The starting design is a 64-residue minibinder whose three helices lie against a surface made mostly of loops on its target, the UPF0173 metal-dependent hydrolase STH3160 from Symbiobacterium thermophilum.

Target sequence: MQIRYLGHSAFEITDGKWNLLIDPFITGNPACPVKAEELHPQYILVTHLHDDHVGDTVAIAKRTGATVITSFEGGQALAAQGVKVADMALGGKRRFDFGLVRVTLAFHGFGPTGGHACGFVIHIGGKRIYHAGDTALFSDMKLLNGVIEEPGIDVAMLPIGDNYTMGPEDAAVAVEWIRPKVVIPMHWGTFPVLVQDASGFAARVRETGASQPVVLRPGETYTL

Starting binder: SESEVERLAMELRALRRELGSVGSGDDDRERRERLEDRIDEIMERLLKIVEEDGAYAAFARFFS

Predicted starting complex, target first:
Amino acid sequence: MQIRYLGHSAFEITDGKWNLLIDPFITGNPACPVKAEELHPQYILVTHLHDDHVGDTVAIAKRTGATVITSFEGGQALAAQGVKVADMALGGKRRFDFGLVRVTLAFHGFGPTGGHACGFVIHIGGKRIYHAGDTALFSDMKLLNGVIEEPGIDVAMLPIGDNYTMGPEDAAVAVEWIRPKVVIPMHWGTFPVLVQDASGFAARVRETGASQPVVLRPGETYTL
Amino acid sequence: SESEVERLAMELRALRRELGSVGSGDDDRERRERLEDRIDEIMERLLKIVEEDGAYAAFARFFS
Repeated sequence: MQIRYLGHSAFEITDGKWNLLIDPFITGNPACPVKAEELHPQYILVTHLHDDHVGDTVAIAKRTGATVITSFEGGQALAAQGVKVADMALGGKRRFDFGLVRVTLAFHGFGPTGGHACGFVIHIGGKRIYHAGDTALFSDMKLLNGVIEEPGIDVAMLPIGDNYTMGPEDAAVAVEWIRPKVVIPMHWGTFPVLVQDASGFAARVRETGASQPVVLRPGETYTL
Repeated sequence: SESEVERLAMELRALRRELGSVGSGDDDRERRERLEDRIDEIMERLLKIVEEDGAYAAFARFFS
């Protein structure tokens, strides 16, 4: 199974059969090394409708026929633009051809249309992958450590950009609570106001022993 | 300025909506590339204004 970082909060996940895309801010993303036309997902997951997350979702979904997995409010807004939607809500779970998606809490603005920002736990290829979306630190992240996801999280993608989300220090606390096998920092370096370097986060995580930090440059792939 | 950032962000949204209406065939390639180039140009200008002028409030309404 492969996880490719596309910059900011954009990821491509494949088990060899299914291709998932998350928060595809591709065109206009100064960190992203690929063109939207190179991406061929069957499913697109969208955490919220800020422009740096929803990005190229509509264009990619229309071109590929991909189903967009998102919140109810996000789903209504995107379906109005002519894409196939599987709408969900905070705390809900749903089976898909690749496995399962759980919609997690997130504490962040949704975008100009209103709604609730979210994260996702994705069950694919026998693995549990947590994409936190944009979020503050919150104590219910502890529930991902063997309570609502058993045995736990294999890979977590956590924002570390600070200012609008968790910064490196709070994200390291989230790692101590979740104890994922691997943690990949995201939402850093893209804009000047954000944390520009992930090495401080990685060092904090190593000191705790709670997870293996994996810092990907945009375009790089983690194989698990 | 904050007002220039807001104007550019709204133009960018309009361009993304237009890009979503473009087909994926060979006849659509040139139009798609022009829209993508314009989006990249606007994003570069947005980031420059925000960095130089500190117009983060308007920026954060769209990108955060």

On helix 1, binder R13 and R16 form salt bridges with target D51 and D56. Helix 2 runs past target T27, G28 and P30, while helix 3 and the tail meet target Y164 and F191 to V193, along with H50 to D52. All structures and effects described here are computed predictions, plausible but untested by experiment. Each variant is compared with the incumbent, the best design so far.

Binder S64, the terminal residue, hydrogen-bonds to target H50, bonds through its backbone to target D52 and H187, and rests on target Y164. Does S64L reduce the binder's predicted affinity?

Result: No, predicted affinity seems steady, and the incumbent stays. Leucine adds contact with target F191 and L194 but loses the bond to target H50, and one backbone bond moves from target H187 to H108. The nonpolar gain may simply offset the polar loss.

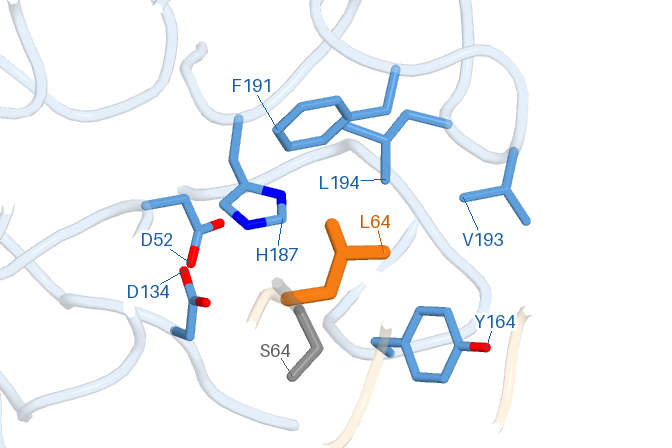
S64L near target D52, Y164, F191 and L194, with the old side chain gray, the new one orange and target residues blue. In every panel, a dashed line is a polar contact in that particular model; only those that persist from model to model count as bonds in the text.

Binder R16 pairs with target D56, lies against target G55 and bonds to the backbone of target T27. Binder Y56 touches target V193. What is the net effect on modelled binding of R16Y with Y56W?

Result: A large predicted loss. The variant has no reliable pose, so its contacts cannot be read. Removing a salt bridge is a plausible cause, but this pair alone cannot assign the blame.

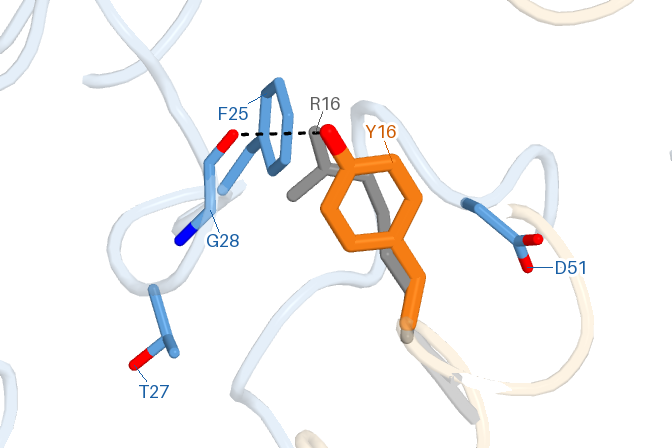
R16Y near target F25, T27, G28 and D51, with the old binder laid onto the new pose.

Binder E51 leans on target P192, and binder S64 bonds to target H50. If the variant with E51D and S64L were made, would it be expected to lose grip?

Result: No, its predicted grip stays about the same, and neither swap is kept. The shorter acid still reaches target P192, and leucine again meets target Y164, F191 and L194. The extra length of glutamate appears to matter little.

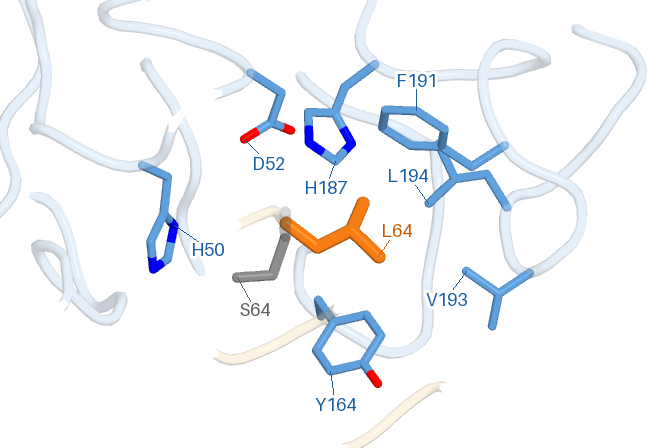
S64L among target H50, Y164, F191 and L194.

Binder E36 touches target T27 and sits close to another acid, target E37. Does E36Q, together with S64L at the serine bonded to target H50, reduce predicted affinity?

Result: No, computed affinity seems steady, so the starting design remains. Glutamine keeps the contact with target T27 and hydrogen-bonds to target E37, while leucine sits as before. Trading a repulsion for a hydrogen bond looks favorable, yet it brings no clear benefit in this pairing.

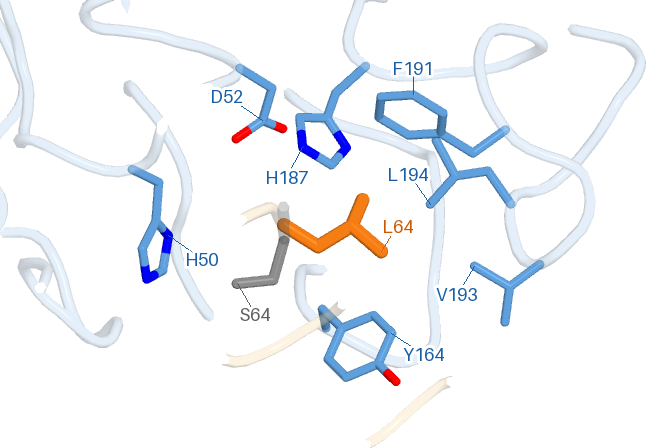
S64L beside target D52, Y164, H187 and F191.

Binder R13 forms a salt bridge with target D51 and touches target P112, while binder E51 meets target P192. What is the net effect on predicted binding when the incumbent takes R13A and E51M?

Result: A large net loss in modelled binding, with no dependable placement on the target. Alanine has neither the reach nor the charge to pair with target D51, which may explain the loss, although E51M could contribute.

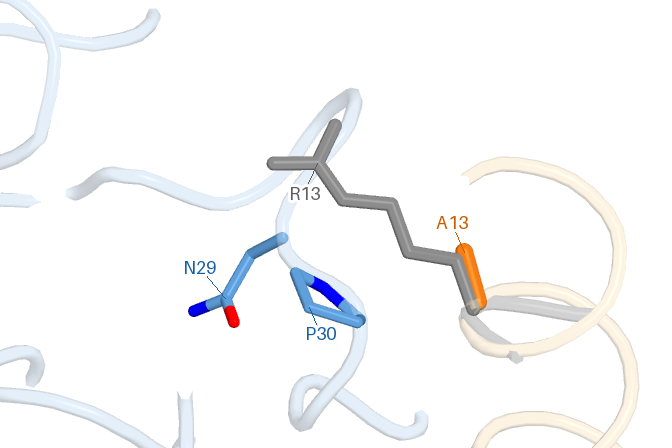
R13A near target N29 and P30, with the old binder overlaid on the new pose.

Binder F63 lies against target D51, D52 and F191, sharing the first of these with binder R13. Would a variant carrying R13M and F63I be expected to lose grip?

Result: Yes, its predicted grip loosens greatly, and its position becomes uncertain. Methionine is long but uncharged, and isoleucine is nonpolar but lacks a flat ring. Either swap could undermine the fit around target D51.

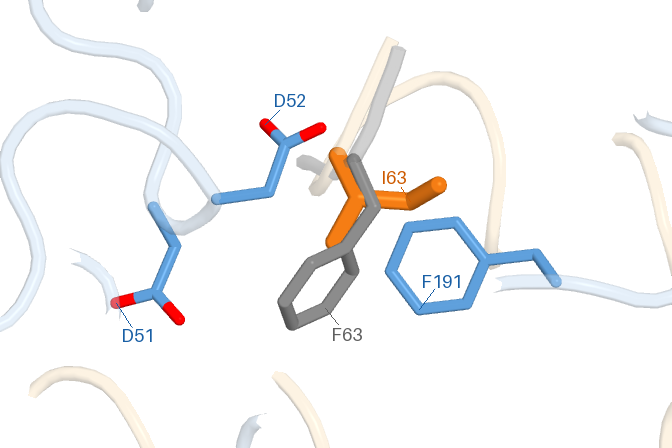
F63I with target D51, D52 and F191.

Binder Y56, on helix 3, contacts target V193. Does Y56W alone reduce predicted affinity?

Result: No, predicted affinity seems to increase, and this variant becomes the incumbent. Tryptophan covers target P192 as well as V193, and its larger ring system probably suits this nonpolar loop. That points to R16Y as the likely problem when the two swaps came together.

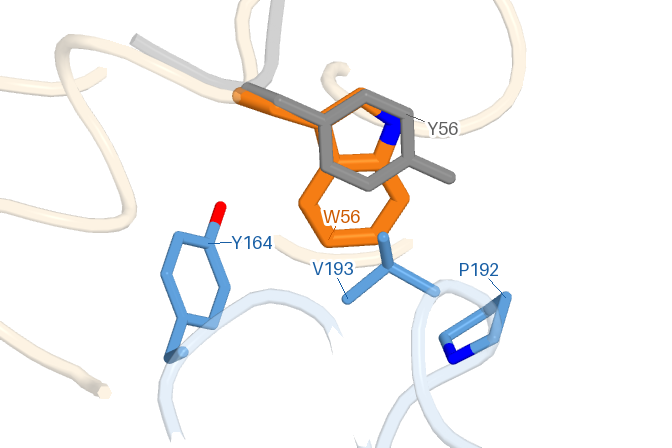
Y56W with target Y164, P192 and V193.

In the new incumbent, binder R17 on helix 1 rests against target Q81. What is the net effect of R17Y on computed binding?

Result: Essentially no net effect is predicted, and arginine stays. Tyrosine also rests on target Q81, suggesting that this contact does not depend on a positive charge.

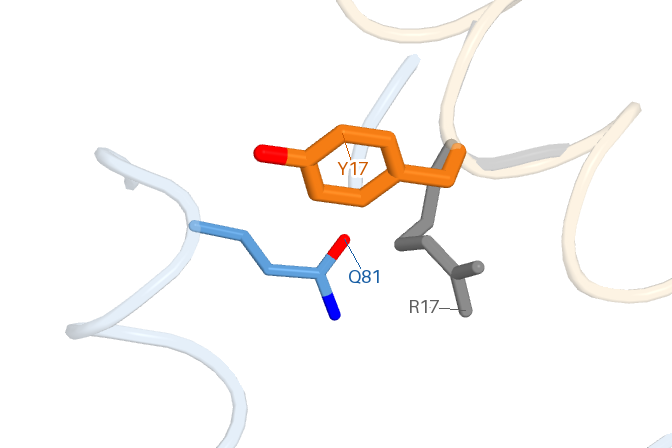
R17Y beside target Q81.

Binder R29, in helix 2, makes no lasting contact with the target, whereas binder S64 engages target H50, D52 and Y164. If R29P and S64F were made together, would the modelled grip weaken?

Result: Yes, the modelled grip loosens slightly. Phenylalanine spreads across target Y164, H187, F191, V193 and L194, while binder F63 leaves target F191 and binder R13 leaves target P112. Proline may strain the helix, or the ring may crowd the site; the two effects cannot be separated.

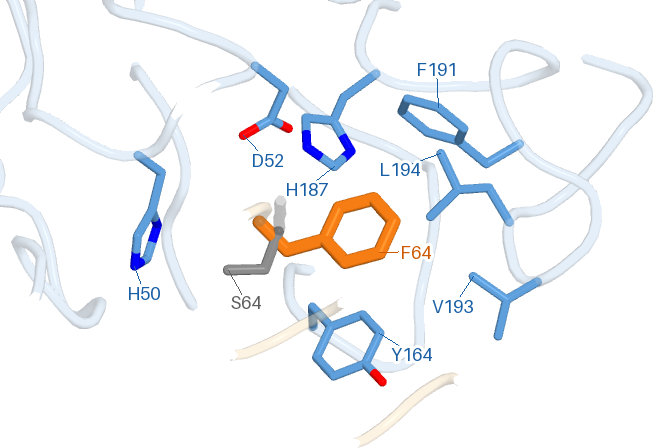
S64F among target Y164, H187, F191, V193 and L194.

Binder R61 on helix 3 only grazes target H50, and binder F63 sits against target D51, D52 and F191. Do R61N and F63N reduce predicted affinity?

Result: Yes, predicted affinity seems to fall sharply, and no trustworthy pose emerges. A small polar amide is probably a poor substitute for the ring of binder F63, though removing the arginine may also matter.

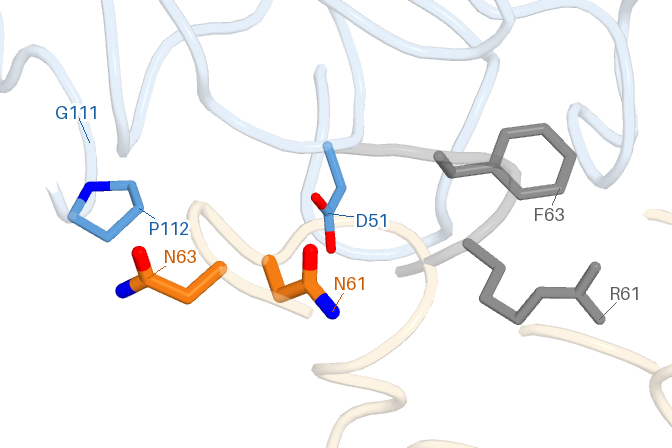
F63N and R61N near target D51, G111 and P112, with the old binder superposed on the new pose.

Binder S24, in the loop after helix 1, has no consistent partner on the target, and binder S64 still bonds to target H50. What is the net effect on predicted binding of S24G with S64L?

Result: A slight predicted gain, and both swaps are carried forward. Glycine brushes target R63, leucine meets target Y164, F191 and L194, and target F191 now touches binder W56 instead of binder F63. Since S64L made no clear difference earlier, the gain may come from a more flexible loop or from leucine working alongside the tryptophan.

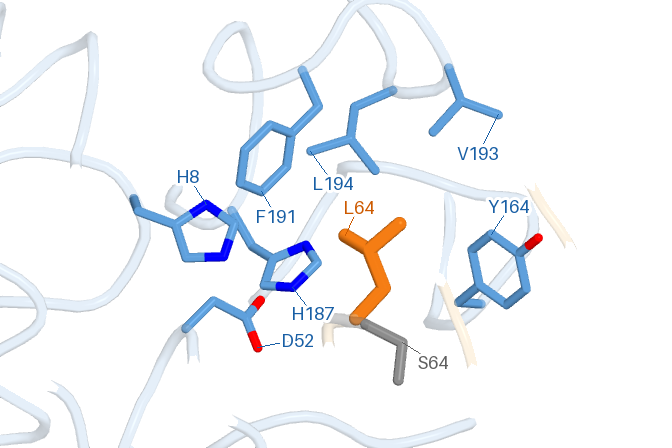
S64L with target H8, D52, Y164, F191 and L194.

Binder L47 on helix 2 touches target F191, and binder W56 spans target F191, P192 and V193. Would the variant with L47W and W56I be expected to lose grip?

Result: Yes, its computed grip loosens greatly. The new tryptophan reaches target P30 and F191, but isoleucine holds only target V193. A large ring at binder position 47 apparently cannot replace the coverage lost at 56, and it may bring strain of its own.

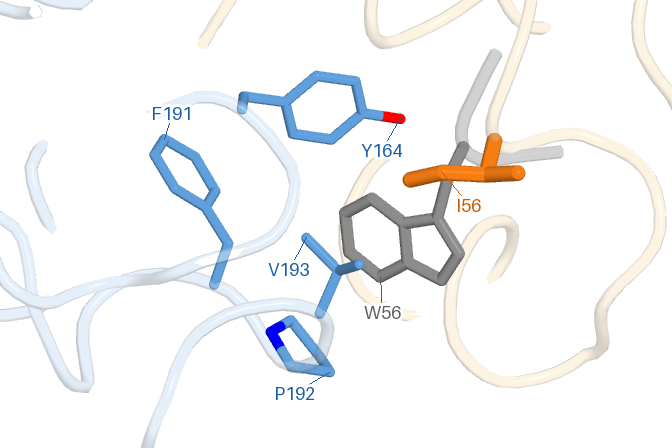
W56I with target Y164, F191, P192 and V193.

Binder F62, at the end of helix 3, shares a backbone-to-backbone hydrogen bond with target D51, and binder L47 rests on target F191. Do L47V and F62N reduce modelled affinity?

Result: Yes, modelled affinity seems to drop steeply. Asparagine keeps the backbone bond and valine touches target F191 and P192, but binder W56 loses both of those residues. The smaller side chains may disturb the packing that positions helix 3, though neither swap is tested alone.

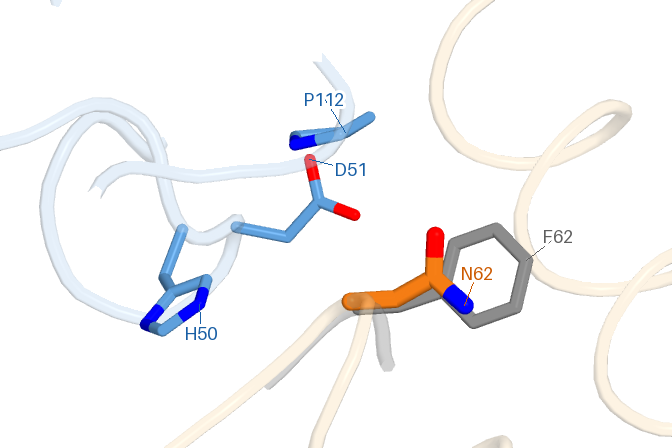
F62N near target H50, D51 and P112.

On helix 2, binder E33 lies near the like-charged target E37, and binder E36 touches target T27. What is the net effect on predicted binding when the incumbent takes E33R and E36Q?

Result: A net gain in predicted binding, and both swaps join the incumbent. Glutamine stays on target T27, while arginine finds no stable partner. Less repulsion near target E37 is the likely reason. E36Q brought no clear gain in its earlier pairing, which hints at a role for E33R without isolating it.

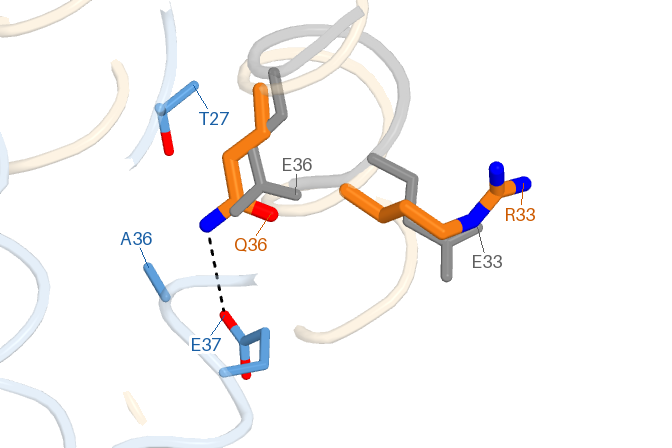
E36Q and E33R near target T27, A36 and E37.

Binder R16 still engages target T27, G55 and D56, while binder G23, in a loop, has no regular target contact. If R16Y and G23E were made, would the predicted grip weaken?

Result: Yes, the predicted grip loosens. Tyrosine retains the contacts with target T27 and G55 but cannot form the salt bridge to target D56, and glutamate finds no firm partner. Binder R32 also loses its bridge to target E37. Both variants containing R16Y fare worse, suggesting that the arginine's charge matters, though losing a loop glycine may add to the cost.

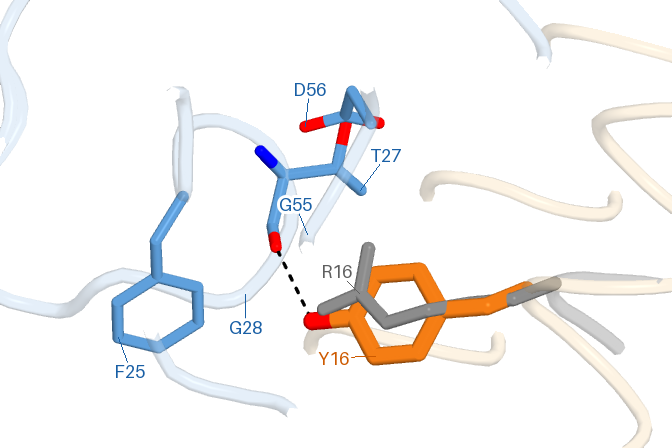
R16Y with target T27, G55 and D56.

Binder R13 lies against target D51 and pairs with its negative charge. Does R13H reduce predicted affinity?

Result: Yes, predicted affinity seems to decrease. Histidine hydrogen-bonds to target D51, but the salt bridge is gone, as is the one between binder R16 and target D56. A shorter, mostly neutral side chain probably anchors helix 1 less well.

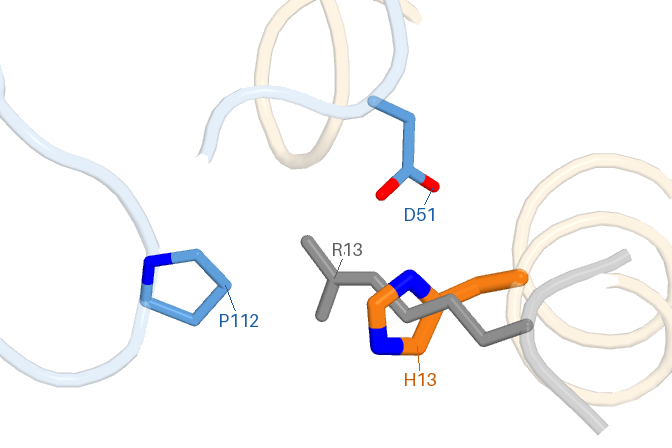
R13H with target D51 and P112.

The best design overall carries S24G, E33R, E36Q, Y56W and S64L. It is predicted to bind far better than the start, and its interface is modelled with confidence.

Final binder: SESEVERLAMELRALRRELGSVGGGDDDRERRRRLQDRIDEIMERLLKIVEEDGAWAAFARFFL

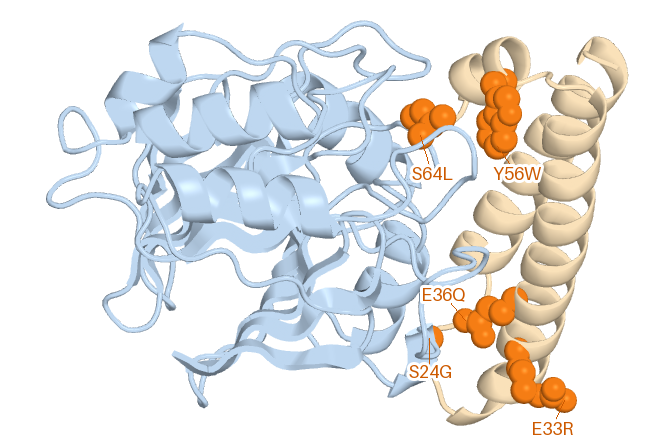
The final complex, with the target pale blue, the binder pale orange and the side chains that differ from the start as orange spheres.

The predictions favor a binder that meets target D51 and D56 with long, positive side chains, here R13 and R16. The evidence is most direct at binder position 13, where even a hydrogen-bonding histidine falls short. They also favor a broad aromatic at binder position 56, with tryptophan covering target F191, P192 and V193. Binder L47, F62 and F63 seem worth keeping as substantial nonpolar residues, although each is changed only in paired swaps.

Near target E37, the predictions prefer a less acidic helix 2, as given by binder R33 and Q36 together. There is more freedom elsewhere on the binder: position 17 accepts tyrosine, 51 accepts aspartate, and 64 takes serine or leucine. The changes to avoid are neutralizing the two anchoring arginines, shrinking the aromatics of helix 3 and the tail, and, more tentatively, putting proline into helix 2.